Editing a minibinder against an archaeal AIG2-like protein

The binder covered a surface of helices and loops on the gamma-glutamylcyclotransferase AIG2-like domain-containing protein from a Candidatus Lokiarchaeota archaeon. Tyrosines, a tryptophan and a leucine lay there among charged side chains, many of them lysines and arginines. The binder, 94 residues long, met this surface mainly with its second and third helices.

Target sequence: MSSELPFVGYGTFIYKLKKYKPHIEVLGVCRVQNYVRIYHKKLAYWYPFVLFRKNHEFKGLLFKVLASNFLYELDRYEGVPELYERVKCEVKFNSQIMKCWIYVPSIPTINKIQKEIKKFNSIEKEEIFRRDLWLEYLKSKYPRIIKEYPKLFTPIEKQ

Starting binder sequence: SRSFVDRLGLKGAPALAFRIILHRVAASGFFEDPSDIDDDDWDDEEVEDHLEMLESALDIIEKHSPPGNPYAREMAARLRAMISRLEEIRRRRR

Predicted structure:
Amino acid sequence: MSSELPFVGYGTFIYKLKKYKPHIEVLGVCRVQNYVRIYHKKLAYWYPFVLFRKNHEFKGLLFKVLASNFLYELDRYEGVPELYERVKCEVKFNSQIMKCWIYVPSIPTINKIQKEIKKFNSIEKEEIFRRDLWLEYLKSKYPRIIKEYPKLFTPIEKQ
Amino acid sequence: SRSFVDRLGLKGAPALAFRIILHRVAASGFFEDPSDIDDDDWDDEEVEDHLEMLESALDIIEKHSPPGNPYAREMAARLRAMISRLEEIRRRRR
Repeated sequence: MSSELPFVGYGTFIYKLKKYKPHIEVLGVCRVQNYVRIYHKKLAYWYPFVLFRKNHEFKGLLFKVLASNFLYELDRYEGVPELYERVKCEVKFNSQIMKCWIYVPSIPTINKIQKEIKKFNSIEKEEIFRRDLWLEYLKSKYPRIIKEYPKLFTPIEKQ
Repeated sequence: SRSFVDRLGLKGAPALAFRIILHRVAASGFFEDPSDIDDDDWDDEEVEDHLEMLESALDIIEKHSPPGNPYAREMAARLRAMISRLEEIRRRRR
């Protein structure tokens, strides 16, 4: 639909966007509000995810879906609705606050994740909530992304 | 009925991770028969992405499925064959 909200790419989408052209248009790096990006092999093995967390933010890629049928492909890839859900979030982009779609773990998936986090010791919990381990992974595995989106890897600057 | 993950004897976080990985592999149109993988379909980053997924799935089975589970043995064999095929594609492109 011509007035659809843009999307946040925060995980595997970051390196898959090349495959998705021409169905999408990348707008640039954004600051996702009130979510934390989590990546840890013990918790999720391979994939990152986000959890709601007030006053936290992380950098992701903002993109538009140009082909309406491609929304179905994104939902299918994320296993909507059983594994993930598409919900609205706020991002800061070009000095503006905008509403966007973001894929978050479904309630059943969140419940399983929280049970596993409870098994982490205090050092492990500190690491996953304070460090953006996914960006560290991307730097090492997909160095092309550093060249394409260097602002993704710079520290978040206060207004 | 018995889910595929239940047959592997996986529980908790390992079961969840394995389910997500297989779902994403299937969503990419990936086939379980390694001979169905065409090296023209995937660029270098797609090959690396699937290798990470498949190696993680194999690691989950090897660490968390009960020893001697016949479903786990069959799945591990399929995962190794898929990994070998992708490694061959990566090698040819060097």

All structures and outcomes here were computed, and none was confirmed by experiment. Each candidate was compared with the parent sequence, the best design up to that point.

The first candidate, W42→Y, scored level with the starting design. Neither ring made steady contact with the target from this binder loop, and W42 stayed.

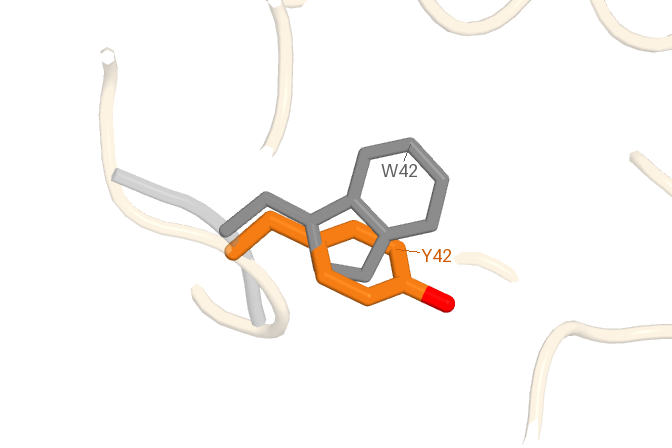
W42→Y, with no target residue near enough to draw; close-ups show the old side chain in gray, the new one in orange and target residues in blue. Here and below, any dashes link polar atoms that lie close in one sampled model; the text counts only contacts that most of the models share.

E45→L, in the third helix, left computed binding about the same and was not kept. The glutamate had packed against target Y142 and R144 and formed a salt bridge with R144. Leucine lay against target Y15 and Y142 instead, while binder D44 took up the bridge, which may have offset the loss.

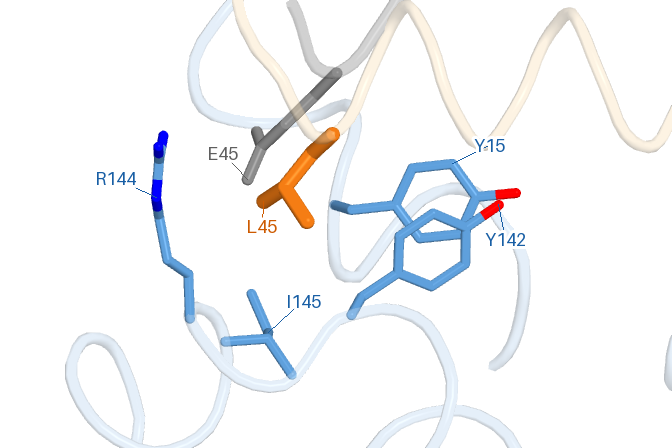
E45→L with target Y15, Y142, R144 and I145.

A13→H was predicted to destabilize the complex severely. The alanine, in the second helix, had rested against target E116 and hydrogen-bonded to it through the backbone. The candidate could not be placed reliably and was dropped; perhaps a ring was too large for so close an approach.

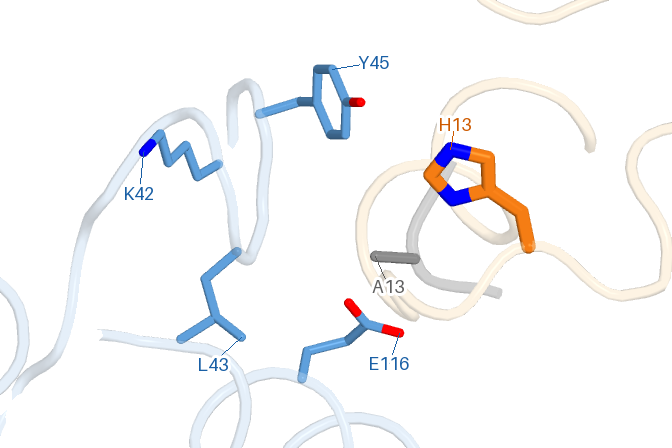
A13→H laid onto the earlier design's pose, with target K42, L43, Y45 and E116.

R24→W scored far below the parent sequence, which stayed in place. This second-helix arginine had lain against target W46 and Y77 and paired its charge with target E78. The candidate's pose was uncertain, but a rigid, neutral tryptophan plausibly could not supply that combination of reach and charge.

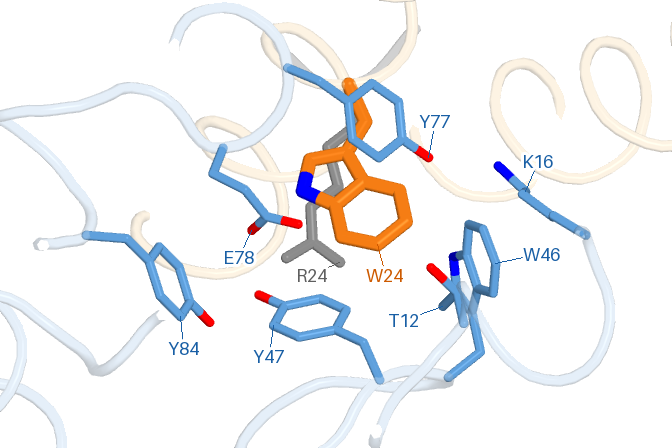
R24→W with target W46, Y47, Y77 and E78 among the surrounding residues.

With H23→N + E52→Q, computed binding went up. In the second helix, histidine had hydrogen-bonded to the backbone of target R76 and G79; asparagine bonded to that of R76 and Y77 and still touched target L83. In the third helix, position 52 traded a salt bridge with target K141 for a hydrogen bond to target Y137. Amides can both donate and accept hydrogen bonds, which may suit these sites, though the edits' separate effects were unknown. The candidate became the parent sequence.

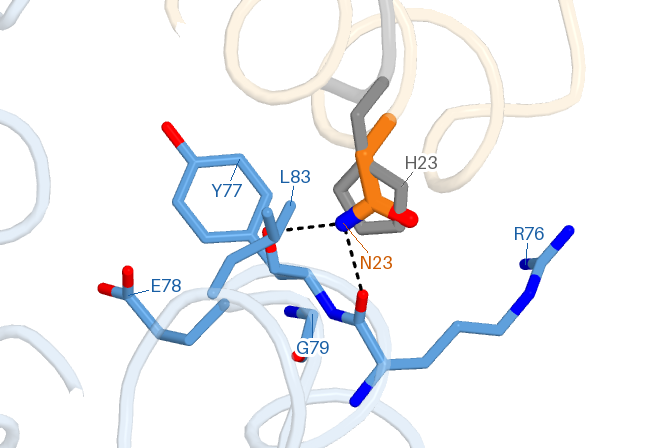
H23→N with target R76, Y77, E78, G79 and L83.

A27→V + D41→L made no appreciable difference to the prediction and was set aside. Valine, in the second helix, touched target R76 as well as the Y77 that alanine had reached. Binder loop position 41 had no lasting contact in either form.

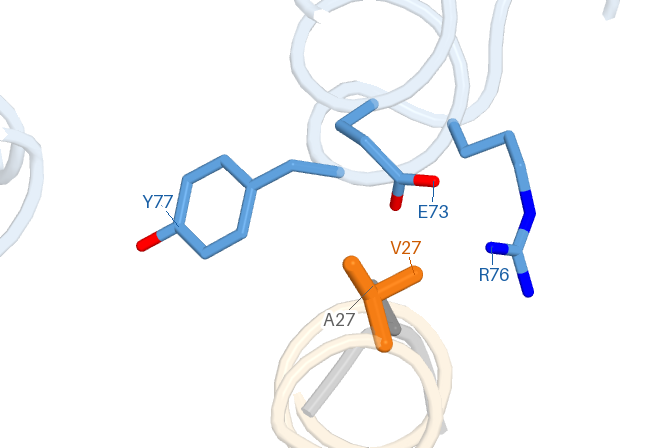
A27→V with target E73, R76 and Y77.

V25→A + D41→L was predicted to improve binding, and both edits were carried forward. Neither position engaged the target before or after, but binder S28 gained a hydrogen bond to target K16. The smaller residue at 25 may have let the second helix settle differently, although neither edit was tested alone.

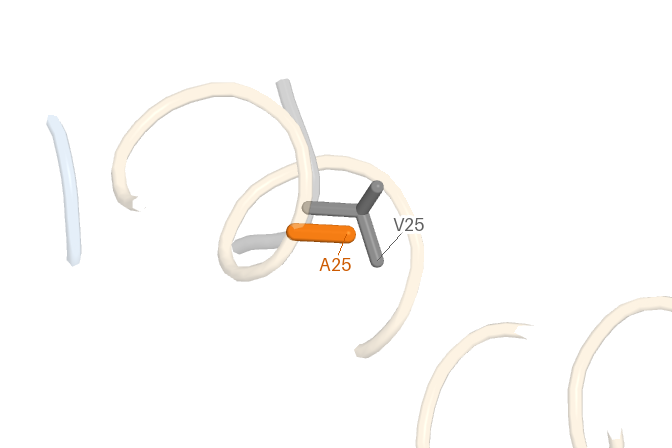
V25→A, with no target residue near enough to draw.

A27→S + E45→F scored far below the new parent sequence and was discarded. Serine still touched target Y77, while phenylalanine lay against target Y15 and Y142 without the bridge to R144. The binder's links from S28 to target K16 and from D43 to target K19 also disappeared. Leucine at 45 had made similar contacts harmlessly, so the missing R144 bridge alone seemed an insufficient explanation.

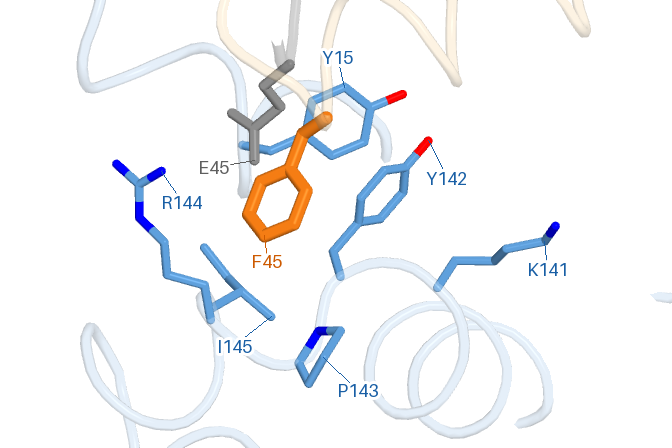
E45→F with target Y15, Y142, R144 and their neighbors.

Computed binding went down sharply with A13→N + I20→A, which was not kept. Binder I20, in the second helix, had nestled among target Y47, F49, L83 and Y84, and A13 had touched target E116. No dependable pose emerged. Alanine probably left the hydrophobic cluster underfilled, but crowding by asparagine could also have contributed.

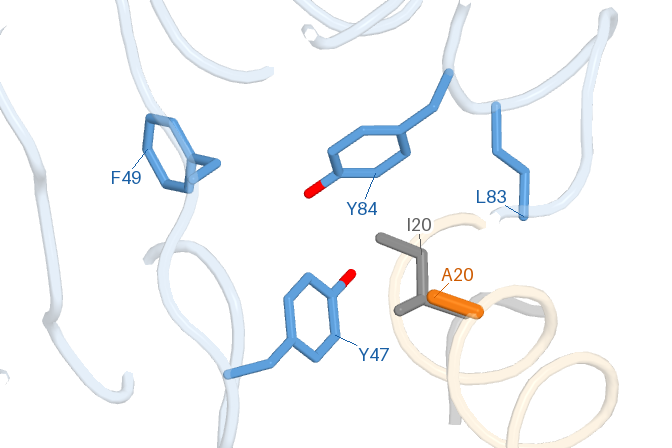
I20→A with target Y47, F49, L83 and Y84.

R24→K + E45→S was predicted to impair binding and was rejected. Lysine retained the bridge to target E78 and contact with Y77, but touched Y47 in place of W46 and lost arginine's hydrogen bond to Y84. Serine remained against target Y142 without bridging to R144. Arginine's broad guanidinium group may offer more than charge here, although either edit could have caused the decline.

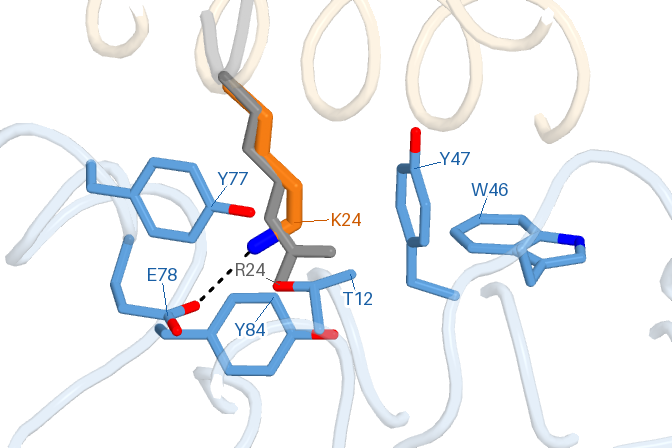
R24→K with target W46, Y47, Y77, E78 and Y84 among the surrounding residues.

F18→A was predicted to stabilize the complex and gave the next parent sequence. This second-helix position had no steady target contact with either side chain. Elsewhere, binder D49 came to rest against target Y142, while binder S28 and D49 lost their polar links to target K16. These shifts did not clearly explain the gain, which was presumably indirect.

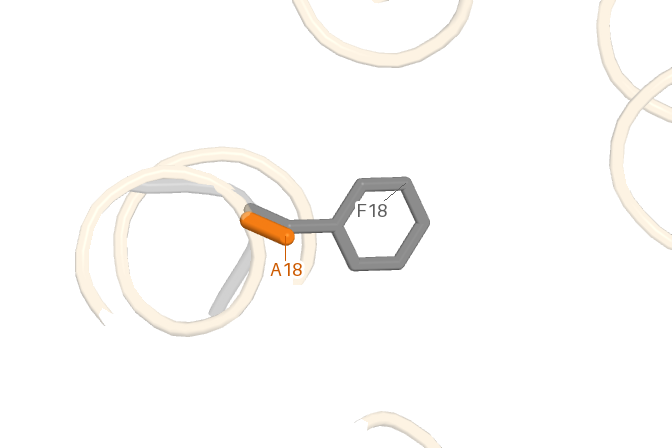
F18→A, with no target residue near enough to draw.

G12→P + E45→D scored far below that parent sequence and went no further. The loop glycine had only grazed target K112, and proline made no lasting contact. Aspartate kept the bridge to target R144 but no longer packed against Y142. Binder I20 also lost target F49, and binder R24 lost target W46, suggesting a disturbance that reached the second helix.

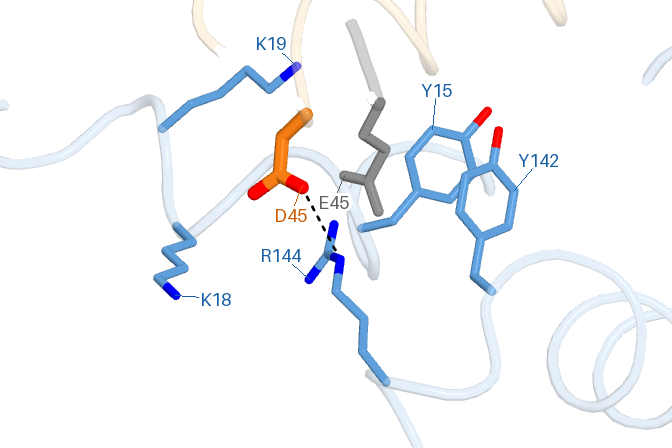
E45→D with target Y15, K18, K19, Y142 and R144.

F30→D raised computed binding and was adopted. Neither residue at this binder loop position held a contact with the target, so contacts did not account for the result. A charged side chain may simply have suited the loop better than an aromatic one.

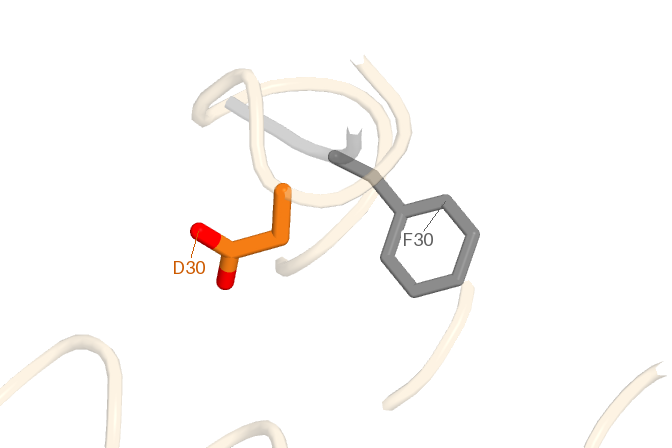
F30→D, with no target residue near enough to draw.

A26→Y + D59→F was predicted to impair binding heavily, and the parent sequence stood. The new tyrosine only brushed target R76, where alanine had made no steady contact. In the third helix, phenylalanine replaced aspartate's hydrogen bond to target Y45 with ring packing. Binder S56 lost its contact with that tyrosine and binder R24 lost target W46, so the added bulk may have displaced useful neighbors.

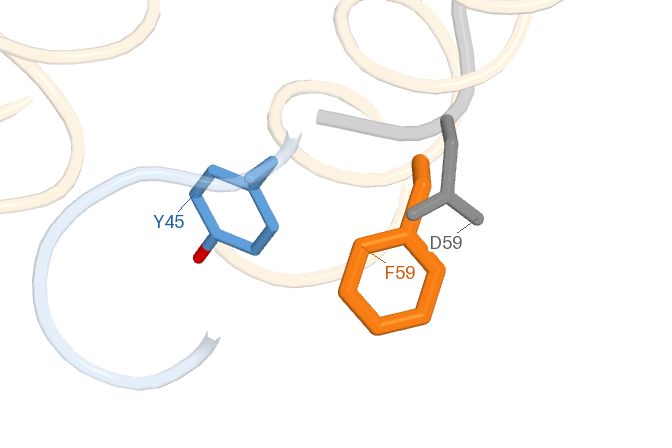
D59→F with target Y45.

With E45→W + M53→F, computed binding fell steeply, and both edits were dropped. Glutamate had bridged to target R144, and the flexible third-helix methionine had lain against target W46. The two large rings may have fitted poorly, but without a trustworthy pose the cause remained open.

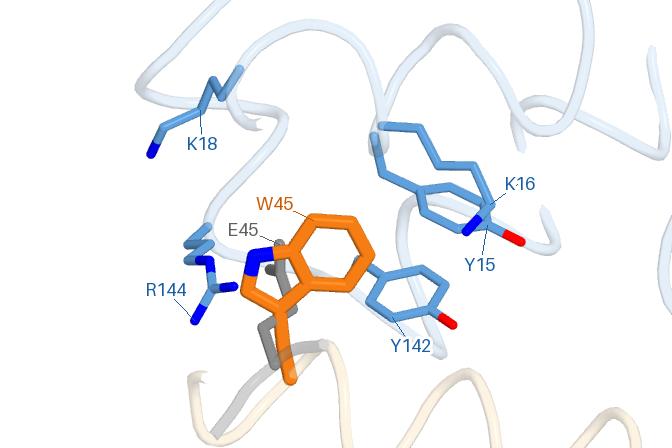
E45→W with target Y15, K16, K18, Y142 and R144.

L16→H + R24→Q was predicted to destabilize the complex greatly and was not retained. Binder L16, in the second helix, had packed against target T109 and K112. Histidine is more polar, and glutamine cannot reproduce arginine's salt bridge to target E78. Either change might have mattered, as the candidate's placement was too uncertain to read.

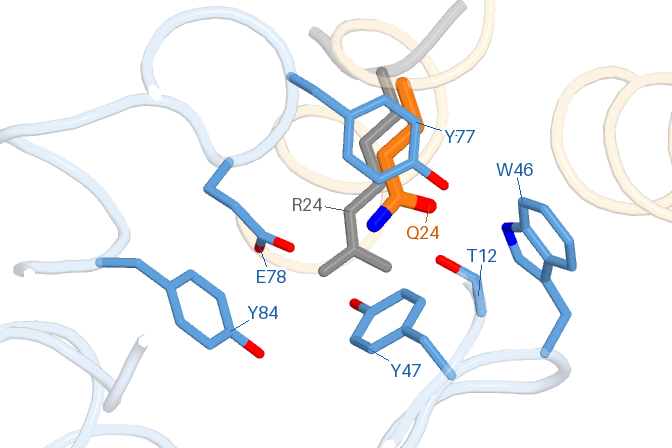
R24→Q with target W46, Y47, Y77 and E78 among the surrounding residues.

E45→D alone scored far below the parent sequence and was rejected. Aspartate bridged to target R144 and also to K18, but binder D43 lost its own bridge to K18 and binder R24 again lost target W46. Since leucine had been tolerated earlier, charge seemed to matter less than fit or aspartate's weaker preference for helices.

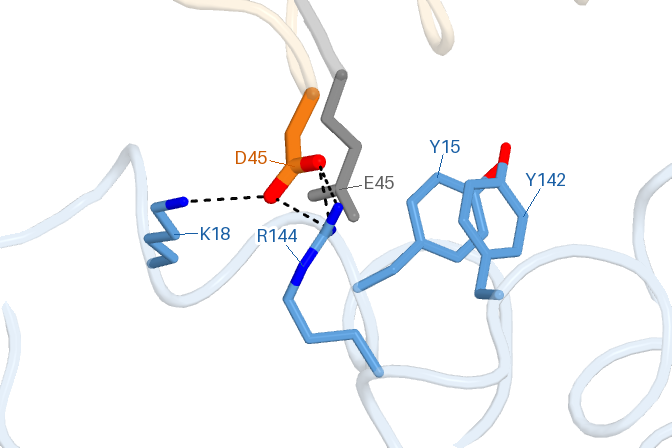
E45→D with target Y15, K18, Y142 and R144.

The best design was therefore the one reached with F30→D, carrying F18→A + H23→N + V25→A + F30→D + D41→L + E52→Q. It scored far above the starting design, and its interface was predicted with confidence.

Final binder sequence: SRSFVDRLGLKGAPALAARIILNRAAASGDFEDPSDIDDDLWDDEEVEDHLQMLESALDIIEKHSPPGNPYAREMAARLRAMISRLEEIRRRRR

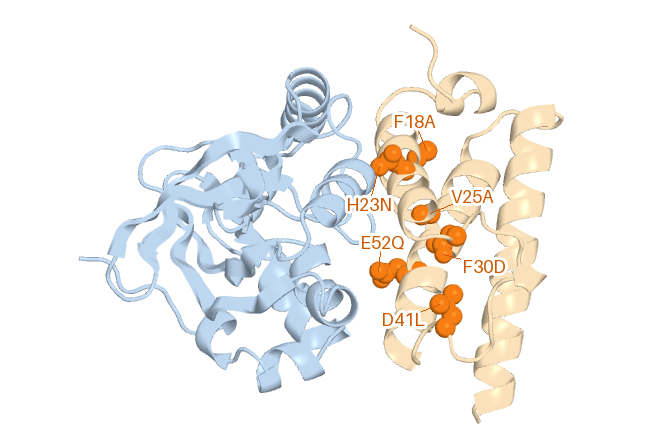
The final complex, with the target in pale blue, the binder in pale orange and side chains that differ from the start as orange spheres.

On this target, the predictions favor a second helix with hydrophobic side chains at binder positions 16, 20 and 21: L16 against target T109 and K112, I20 among target Y47, F49, L83 and Y84, and I21 against target Y45, W46 and Y47. They favor a small residue at binder position 13, and arginine at 24 to reach target W46, Y77 and E78. Amides at binder positions 23 and 52 scored well as a pair.

Along the third helix, the favored design placed M53 against target W46, hydrogen-bonded D59 to target Y45, and set acids opposite target K16 and R144. Binder position 45 accepted glutamate or leucine, while aspartate fared badly despite its salt bridges. Away from the interface, the predictions preferred alanine at 18 and aspartate at 30 to phenylalanine. They argue against enlarging A13 or replacing R24 and, less firmly because those edits came in pairs, against shrinking I20 or adding aromatic rings to the contact face of the third helix.